# An antibody Fv against a DUF1064 domain-containing protein

A tryptophan on a loop, with a glutamate and a glycine just before it, was the landmark of this site on the DUF1064 domain-containing protein of Limosilactobacillus vaginalis. The binder was an antibody Fv, made of a VH and a VL domain. Nothing described here was measured: every structure and every effect on binding is a computed prediction.

Target sequence: MIYRGNKIELDGMKFDSKVEAQFYQRFIKPSGKRFLFHPSALLYERYKNHGVFMRAKGYTPDFVIQSDSGEWLHIYDVKSSLKPNGMTRDARERIEFYQHQTGNIVELVVPRTYDFKMTILGLSSNSVLDKHAKRDRHGNVKHYKRTGNVQYDHYNVYHSINYDIRDVVGSK

Starting Fv: VH: QVQLLESGAELARPGASVKLSCKASGYTFIRFNIQWVRQRPGQGLEWIGAIFLLLGKIRYSQKFKGKATLTADTSSSTASMQLSSLASEDSAVYYCARSSQLLVYWGQGTSVTVSS VL: DIQMTQSPSSLSASLGGKVTITCKANQDITNLLAWYQHKPGKGPRLLIYYASQLASGISSRFSGSGSGRDYSFSISNLEPEDAATYYCLQVNILPYTFGGGTKLEIK

Predicted starting complex, target first:
Amino acid sequence: MIYRGNKIELDGMKFDSKVEAQFYQRFIKPSGKRFLFHPSALLYERYKNHGVFMRAKGYTPDFVIQSDSGEWLHIYDVKSSLKPNGMTRDARERIEFYQHQTGNIVELVVPRTYDFKMTILGLSSNSVLDKHAKRDRHGNVKHYKRTGNVQYDHYNVYHSINYDIRDVVGSK
Amino acid sequence: QVQLLESGAELARPGASVKLSCKASGYTFIRFNIQWVRQRPGQGLEWIGAIFLLLGKIRYSQKFKGKATLTADTSSSTASMQLSSLASEDSAVYYCARSSQLLVYWGQGTSVTVSS
Amino acid sequence: DIQMTQSPSSLSASLGGKVTITCKANQDITNLLAWYQHKPGKGPRLLIYYASQLASGISSRFSGSGSGRDYSFSISNLEPEDAATYYCLQVNILPYTFGGGTKLEIK
Repeated sequence: MIYRGNKIELDGMKFDSKVEAQFYQRFIKPSGKRFLFHPSALLYERYKNHGVFMRAKGYTPDFVIQSDSGEWLHIYDVKSSLKPNGMTRDARERIEFYQHQTGNIVELVVPRTYDFKMTILGLSSNSVLDKHAKRDRHGNVKHYKRTGNVQYDHYNVYHSINYDIRDVVGSK
Repeated sequence: QVQLLESGAELARPGASVKLSCKASGYTFIRFNIQWVRQRPGQGLEWIGAIFLLLGKIRYSQKFKGKATLTADTSSSTASMQLSSLASEDSAVYYCARSSQLLVYWGQGTSVTVSS
Repeated sequence: DIQMTQSPSSLSASLGGKVTITCKANQDITNLLAWYQHKPGKGPRLLIYYASQLASGISSRFSGSGSGRDYSFSISNLEPEDAATYYCLQVNILPYTFGGGTKLEIK
């Protein structure tokens, strides 16, 4: 196999990353659900500025999972890490803007061998997601210096795509 | 079975306001969005706006900003649209639809007639 | 806003025949396009989504195709129940925008 730009081809799809292909193989393909691969959507349309056309801007999630009626069940963006420093500011802002423009929820996911982490950007309250204490390199729970409060990461863990995102965000 | 039951026909004078309702049943109301569409006599369908219950967000077509006001009452599973400053061009059939992205389930339509 | 130009505005066709309706967007909508059937006194009915996918319970006599800005919708083996007005709807970006509609009459 000739390796070109770290793309992996499987089932007629060219994946942009290894983790994208892993998420497909481990969780989407076994589900048997209908899905869209790389369905591009607009953030804003082409527009005129002083008589000159300015280009449109888009966002492309990695997968959209569909019901049998074509309703969108999940919009997945696959990442190697949920850490803030592991995703560019442009990438975070693009996803949050997509959610603002469309009213859709993007589920950021990190595949593991038997499960995956899932989080949502731009929540005003992280209480809809499970809390996980952060730990330093020695295994000690991290605290904020000023307040002494525990530092948390917020994400859920799933073993399949059978959950309903609407139950997560409507849980309050 | 998913159902959207719209309120009855409205007859209004120019300058008045009306409030149309869309009562949802057969699903958990806040899990889906409600979108509104109209058809004027002899005209095609026009998209009015949407209320995104999960995100607490409302979007309008530019044409309907200031004309339509979308609200929802989760305790009664009812979405509403108020039309203000009614004029003859607001005479139309108004539809509500449930969506997650696509408009799959629709109400039967509410006729609004504005006459002097 | 994205403009959708639908043609023709009306059609007349015979039972058992085939018709094709087109929609053109003024910019790329990346297959985020649906087709609806609308009959008087009823809400519209979803037929096709994502340009070419059949909605649940819809006959395979209905089909859609296209990409980019140019999309087509066809009905084969026309039946009396197919008399209706048909609309495309772009669902790529808000505000969603309908085509002007095509009234289909069956002779």

Numbering runs sequentially along each chain, without an antibody numbering scheme. Binder residues carry a VH or VL label, and unlabelled residues belong to the target. The tryptophan, W72, initially lay against VH Q101 and VL L32. Each mutant was built on and compared with the parent, meaning the best design up to that point.

## VH F32L, VH L55F and VH L102T

With VH F32L, VH L55F and VH L102T swapped in, the Fv ended up a far weaker predicted binder. In the parent, VH F32 (CDR-H1) rested on R166, VH L55 (CDR-H2) on G103 and VH L102 (CDR-H3) on G70. Glycine leaves backbone exposed for a side chain to cover, so size and shape may matter at such spots. However, the mutant could not be placed reliably on the target, and no single mutation could be blamed.

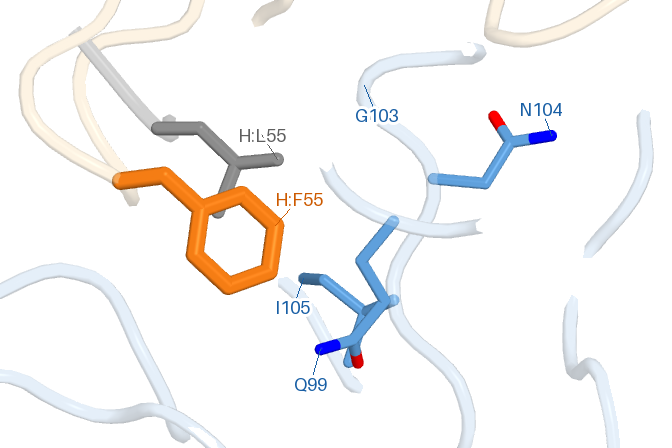
VH L55F near Q99, G103, N104 and I105, with the old side chain gray, the new one orange and target residues blue. These views use one predicted model apiece and draw its polar contacts as dashes; the description keeps to bonds found in a majority of the models.

## VH L102T, VL Y49F and VL I93L

For VH L102T, VL Y49F and VL I93L together, predicted binding was about unchanged, and the parent stayed. The shorter VH T102 only grazed G70. At framework position VL 49, removing the hydroxyl cost the hydrogen bond to R34, but the ring lay against R34, S69 and G70. In CDR-L3, VL L93 kept contact with L42 and traded Y44 for L43. VH Q101 also gained a hydrogen bond to N104, so gains may have offset losses.

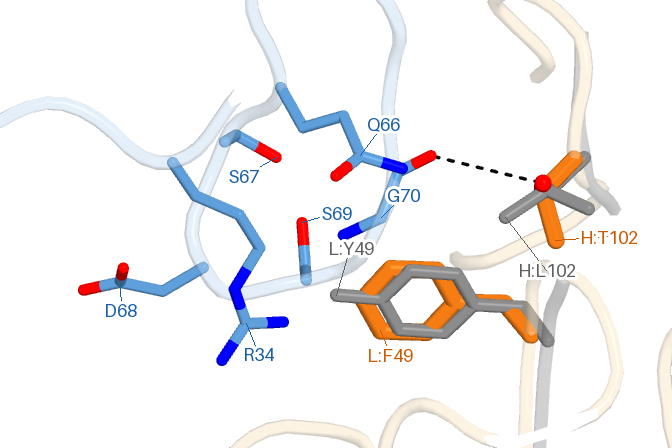
VL Y49F and VH L102T beside R34 and the stretch from Q66 to G70.

## VH R31Y, VH Y105R and VL L94I

The predicted interaction of the mutant carrying VH R31Y, VH Y105R and VL L94I lost much of the parent's strength. VH R31 (CDR-H1) had formed salt bridges with D164 and D167 and a backbone hydrogen bond with R166. VH Y105 (CDR-H3) had brushed E71, and VL L94 (CDR-L3) had leaned on T102. Tyrosine cannot supply a positive charge to the aspartates, which is one plausible cause, but no dependable pose emerged to check it.

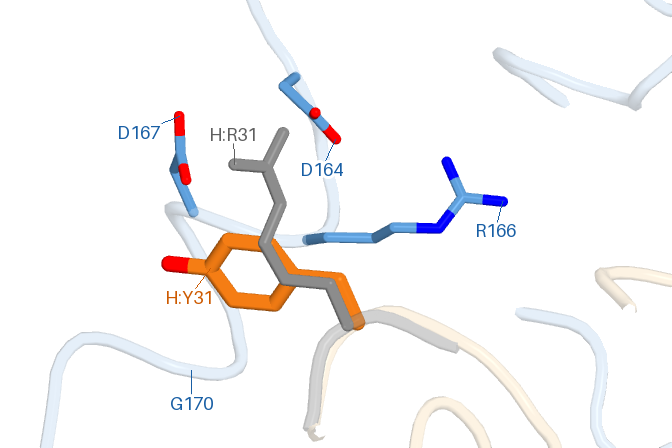
VH R31Y, laid onto the parent's pose, near D164, R166, D167 and G170.

## VH R31D, VH Q101R and VL L94N

With VH R31D, VH Q101R and VL L94N, affinity for the target seemed lower in the model than the parent's. VH D31 still touched R166, but the salt bridges vanished, leaving an acid near an acidic loop. In CDR-H3, VH R101 stayed against W72 and added a hydrogen bond to Y98. The polar VL N94 left T102 and scarcely reached Q101. Both mutants lacking VH R31 had now fared poorly, suggesting that its charge mattered, although neither isolated it.

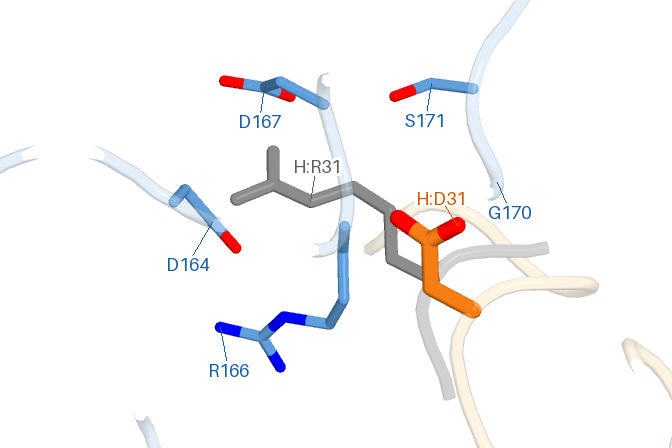
VH R31D near D164, R166, D167, G170 and S171.

## VH L55K, VH L102M and VL I93L

Introducing VH L55K, VH L102M and VL I93L left a much weaker predicted binder, with no trustworthy pose. The original side chains had covered G103, G70 and the L42/Y44 patch, respectively. VL I93L had been tolerated in an earlier combination, so suspicion fell more on the VH mutations. Lysine, in particular, brought a charge where leucine had made a nonpolar contact.

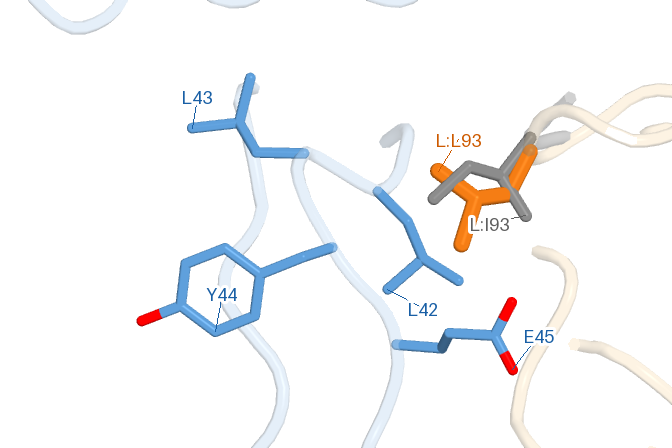
VL I93L, laid onto the parent's pose, beside L42, L43, Y44 and E45.

## VH F32N, VH L102Y and VL I93H

For VH F32N, VH L102Y and VL I93H, the prediction was binding greatly weakened relative to the parent. Asparagine removed the ring that had rested on R166, tyrosine added bulk at the G70 contact, and histidine put a polar ring where isoleucine had met L42 and Y44. Any of these might have spoiled the fit, but the mutant's placement was too uncertain to say which.

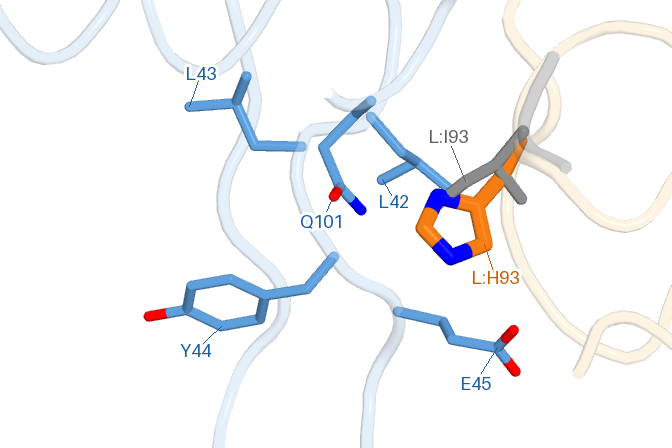
VL I93H, laid onto the parent's pose, near L42, L43, Y44, E45 and Q101.

## VH V104G

The modelled interaction of the VH V104G mutant lost strength against the parent. This CDR-H3 valine had pressed against E71, whereas glycine made no lasting contact, and a new hydrogen bond from VH Q101 to N104 did not compensate. Here the effect belonged to one mutation. Valine probably helped by covering E71, the salt-bridge partner of VH R98, though glycine may also have loosened the loop.

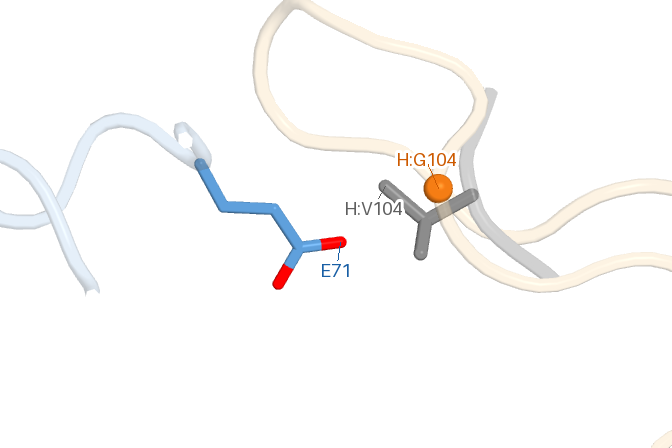
VH V104G beside E71.

## VL L32M, VL Q53R and VL N92H

The mutant with VL L32M, VL Q53R and VL N92H appeared to have far lower computed affinity than the parent. VL L32 (CDR-L1) had sat against A41 and W72, while VL N92 (CDR-L3) had touched A41 and L42 and hydrogen-bonded to the L42 backbone. VL Q53 (CDR-L2) had only skimmed R34, L36 and Q66. An arginine there might be repelled by R34, but without a credible pose the cause remained open.

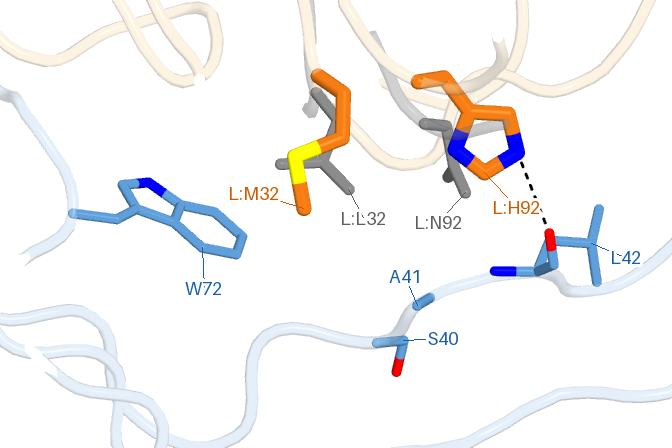
VL N92H and VL L32M near S40, A41, L42 and W72.

## VH K57Y, VL L32Y and VL N92L

Swapping in VH K57Y, VL L32Y and VL N92L gave a stronger predicted binder, which became the parent. In CDR-H2, VH K57 had hydrogen-bonded to H100, and the tyrosine now bonded to the backbone of Q99 and H100. VL Y32 kept the contacts with A41 and W72, added S40 and hydrogen-bonded to the P39 backbone. Tyrosine plausibly suited this spot because it offers both a broad ring and a hydroxyl.

VL L92 gave up the hydrogen bond to L42 but stayed against the nonpolar A41 and L42. Elsewhere, VH Y105 settled onto E71 and VL D28 gained a backbone hydrogen bond with E45. The credit could not be divided among the mutations.

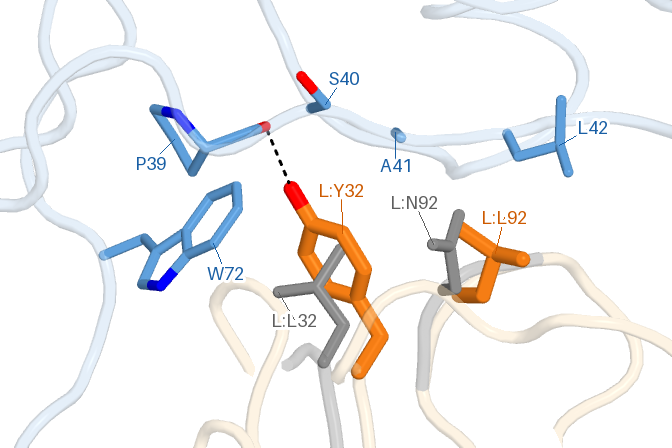
VL L32Y and VL N92L near P39, S40, A41, L42 and W72.

## VL T30Q

For VL T30Q, predicted binding improved, and this mutant became the parent. In CDR-L1, the threonine had by now come to touch L42 and hydrogen-bond to its backbone. Glutamine preserved those contacts, reached A41 and hydrogen-bonded to S40. Its amide, set farther from the main chain than threonine's hydroxyl, may have suited this edge better. More distant contacts also appeared, including VH N33 with the G103 backbone and VH L55 with Q99.

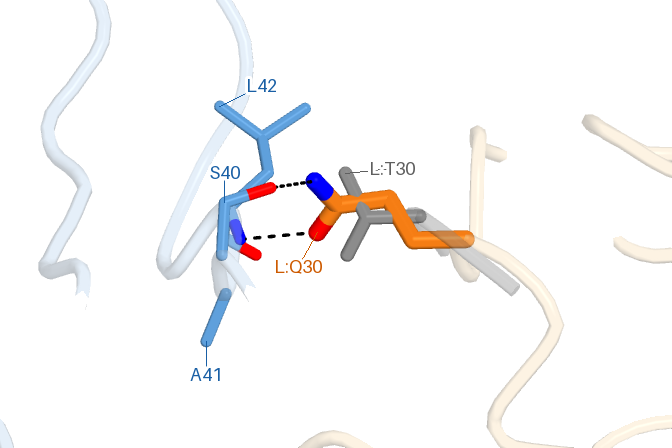
VL T30Q beside S40, A41 and L42.

## VH Y57L, VL D28F and VL Y32M

The predicted interaction of the mutant with VH Y57L, VL D28F and VL Y32M fell far below the parent's strength. VH L57 lost the hydrogen bonds to Q99 and H100 and hardly touched H100. VL M32 held on to W72 but lost A41 and the hydrogen bonds to the P39 and S40 backbone. In CDR-L1, VL F28 retained the E45 hydrogen bond, which used backbone. Losing the tyrosines thus seemed the likelier cause, though their separate shares were unknown.

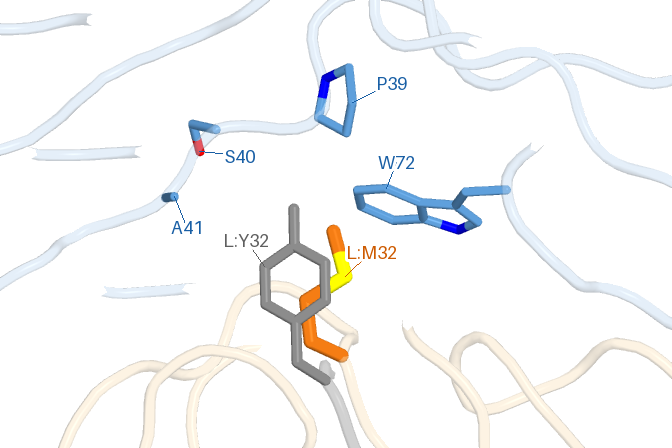
VL Y32M near P39, S40, A41 and W72.

## VL Q30S

With VL Q30S, modelled affinity seemed lower than the parent's. Serine kept the hydrogen bond to the L42 backbone but lost the one to S40 and the packing against A41 and L42. The VH N33 and VH L55 contacts that had arrived with glutamine disappeared too. Like threonine, serine carries a hydroxyl on a short side chain, which apparently served less well here.

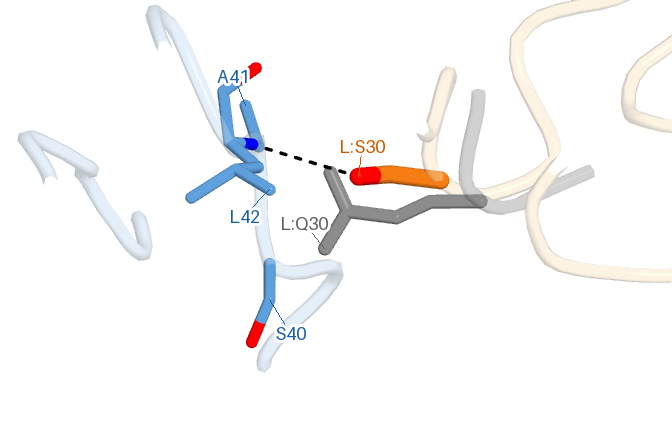
VL Q30S beside S40, A41 and L42.

## VH F52I, VH S100A and VL N31E

With VH F52I, VH S100A and VL N31E in place, the Fv came out a stronger predicted binder and became the parent. In CDR-H2, VH I52 covered G103 as phenylalanine had. In CDR-H3, VH A100 lost serine's side-chain hydrogen bond to W72, kept the backbone-to-backbone one and nestled against E71. VL position 31 (CDR-L1) made no persistent contact before or after.

VH F32 gained contact with L73 and VH L55 with G122, while VH Y57 lost its hydrogen bonds to Q99 and H100, so these were apparently dispensable. Closer nonpolar packing may explain the gain, but no mutation was tested alone.

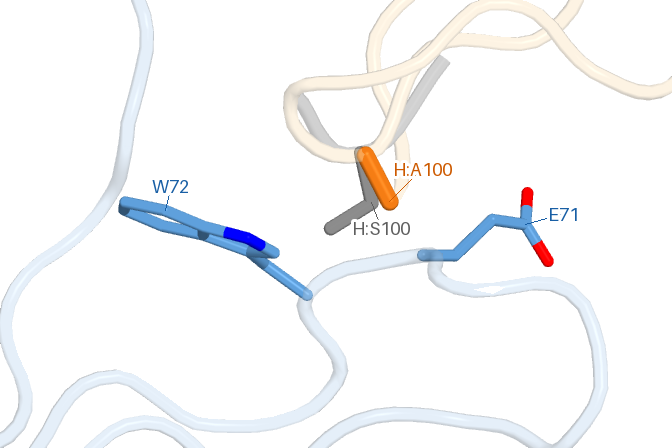
VH S100A beside E71 and W72.

## VL Q30N

For VL Q30N, predicted binding was essentially unchanged, and the parent was retained. Asparagine kept only the hydrogen bond to the L42 backbone, while VL Y32 picked up contact with A41. Serine had shed the same contacts and fared worse, so those contacts alone did not explain this position. An amide may matter more than full reach, although the two mutants had different parents.

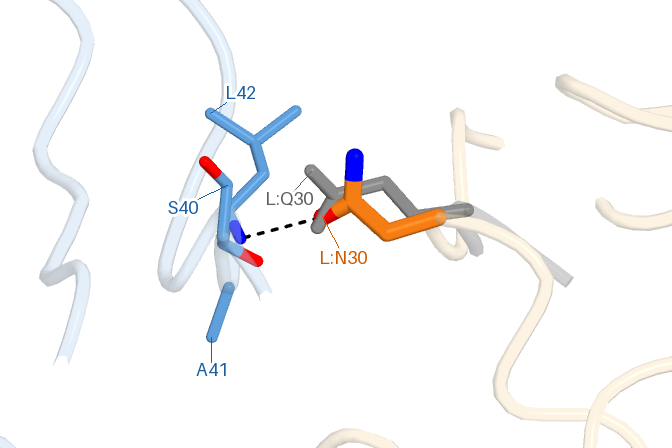
VL Q30N beside S40, A41 and L42.

## The best design

The best design carried VH F52I, K57Y and S100A with VL T30Q, N31E, L32Y and N92L. It had a confidently modelled interface and was predicted to bind far better than the starting Fv.

Final Fv: VH: QVQLLESGAELARPGASVKLSCKASGYTFIRFNIQWVRQRPGQGLEWIGAIILLLGYIRYSQKFKGKATLTADTSSSTASMQLSSLASEDSAVYYCARSAQLLVYWGQGTSVTVSS VL: DIQMTQSPSSLSASLGGKVTITCKANQDIQEYLAWYQHKPGKGPRLLIYYASQLASGISSRFSGSGSGRDYSFSISNLEPEDAATYYCLQVLILPYTFGGGTKLEIK

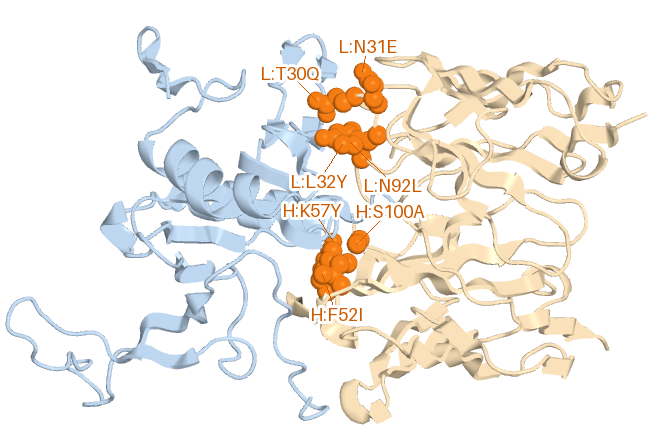
The whole final complex, with the target pale blue, the binder pale orange and side chains that differ from the start as orange spheres.

## What this target wants from a binder

Around E71 and W72, the predictions favored close packing by VH A100, VH Q101 and VH V104, with VH R98 supplying a counter-charge. Along P39 to L42, they favored tyrosine at VL 32, an amide at VL 30 and nonpolar side chains at VL 92 and 93. Elsewhere, the best model placed VH R31 against D164, aliphatic residues at VH 52, 54 and 55 over G103, I105 and L123, and VH Y57 against H100.

The clearest things to avoid, judging by single mutations, were glycine at VH 104 and serine or threonine at VL 30. More tentatively, since the evidence came from combinations, the predictions argued against removing the charge at VH 31, replacing VH F32 or VH L55, or exchanging the tyrosines at VH 57 and VL 32 for nonaromatic residues.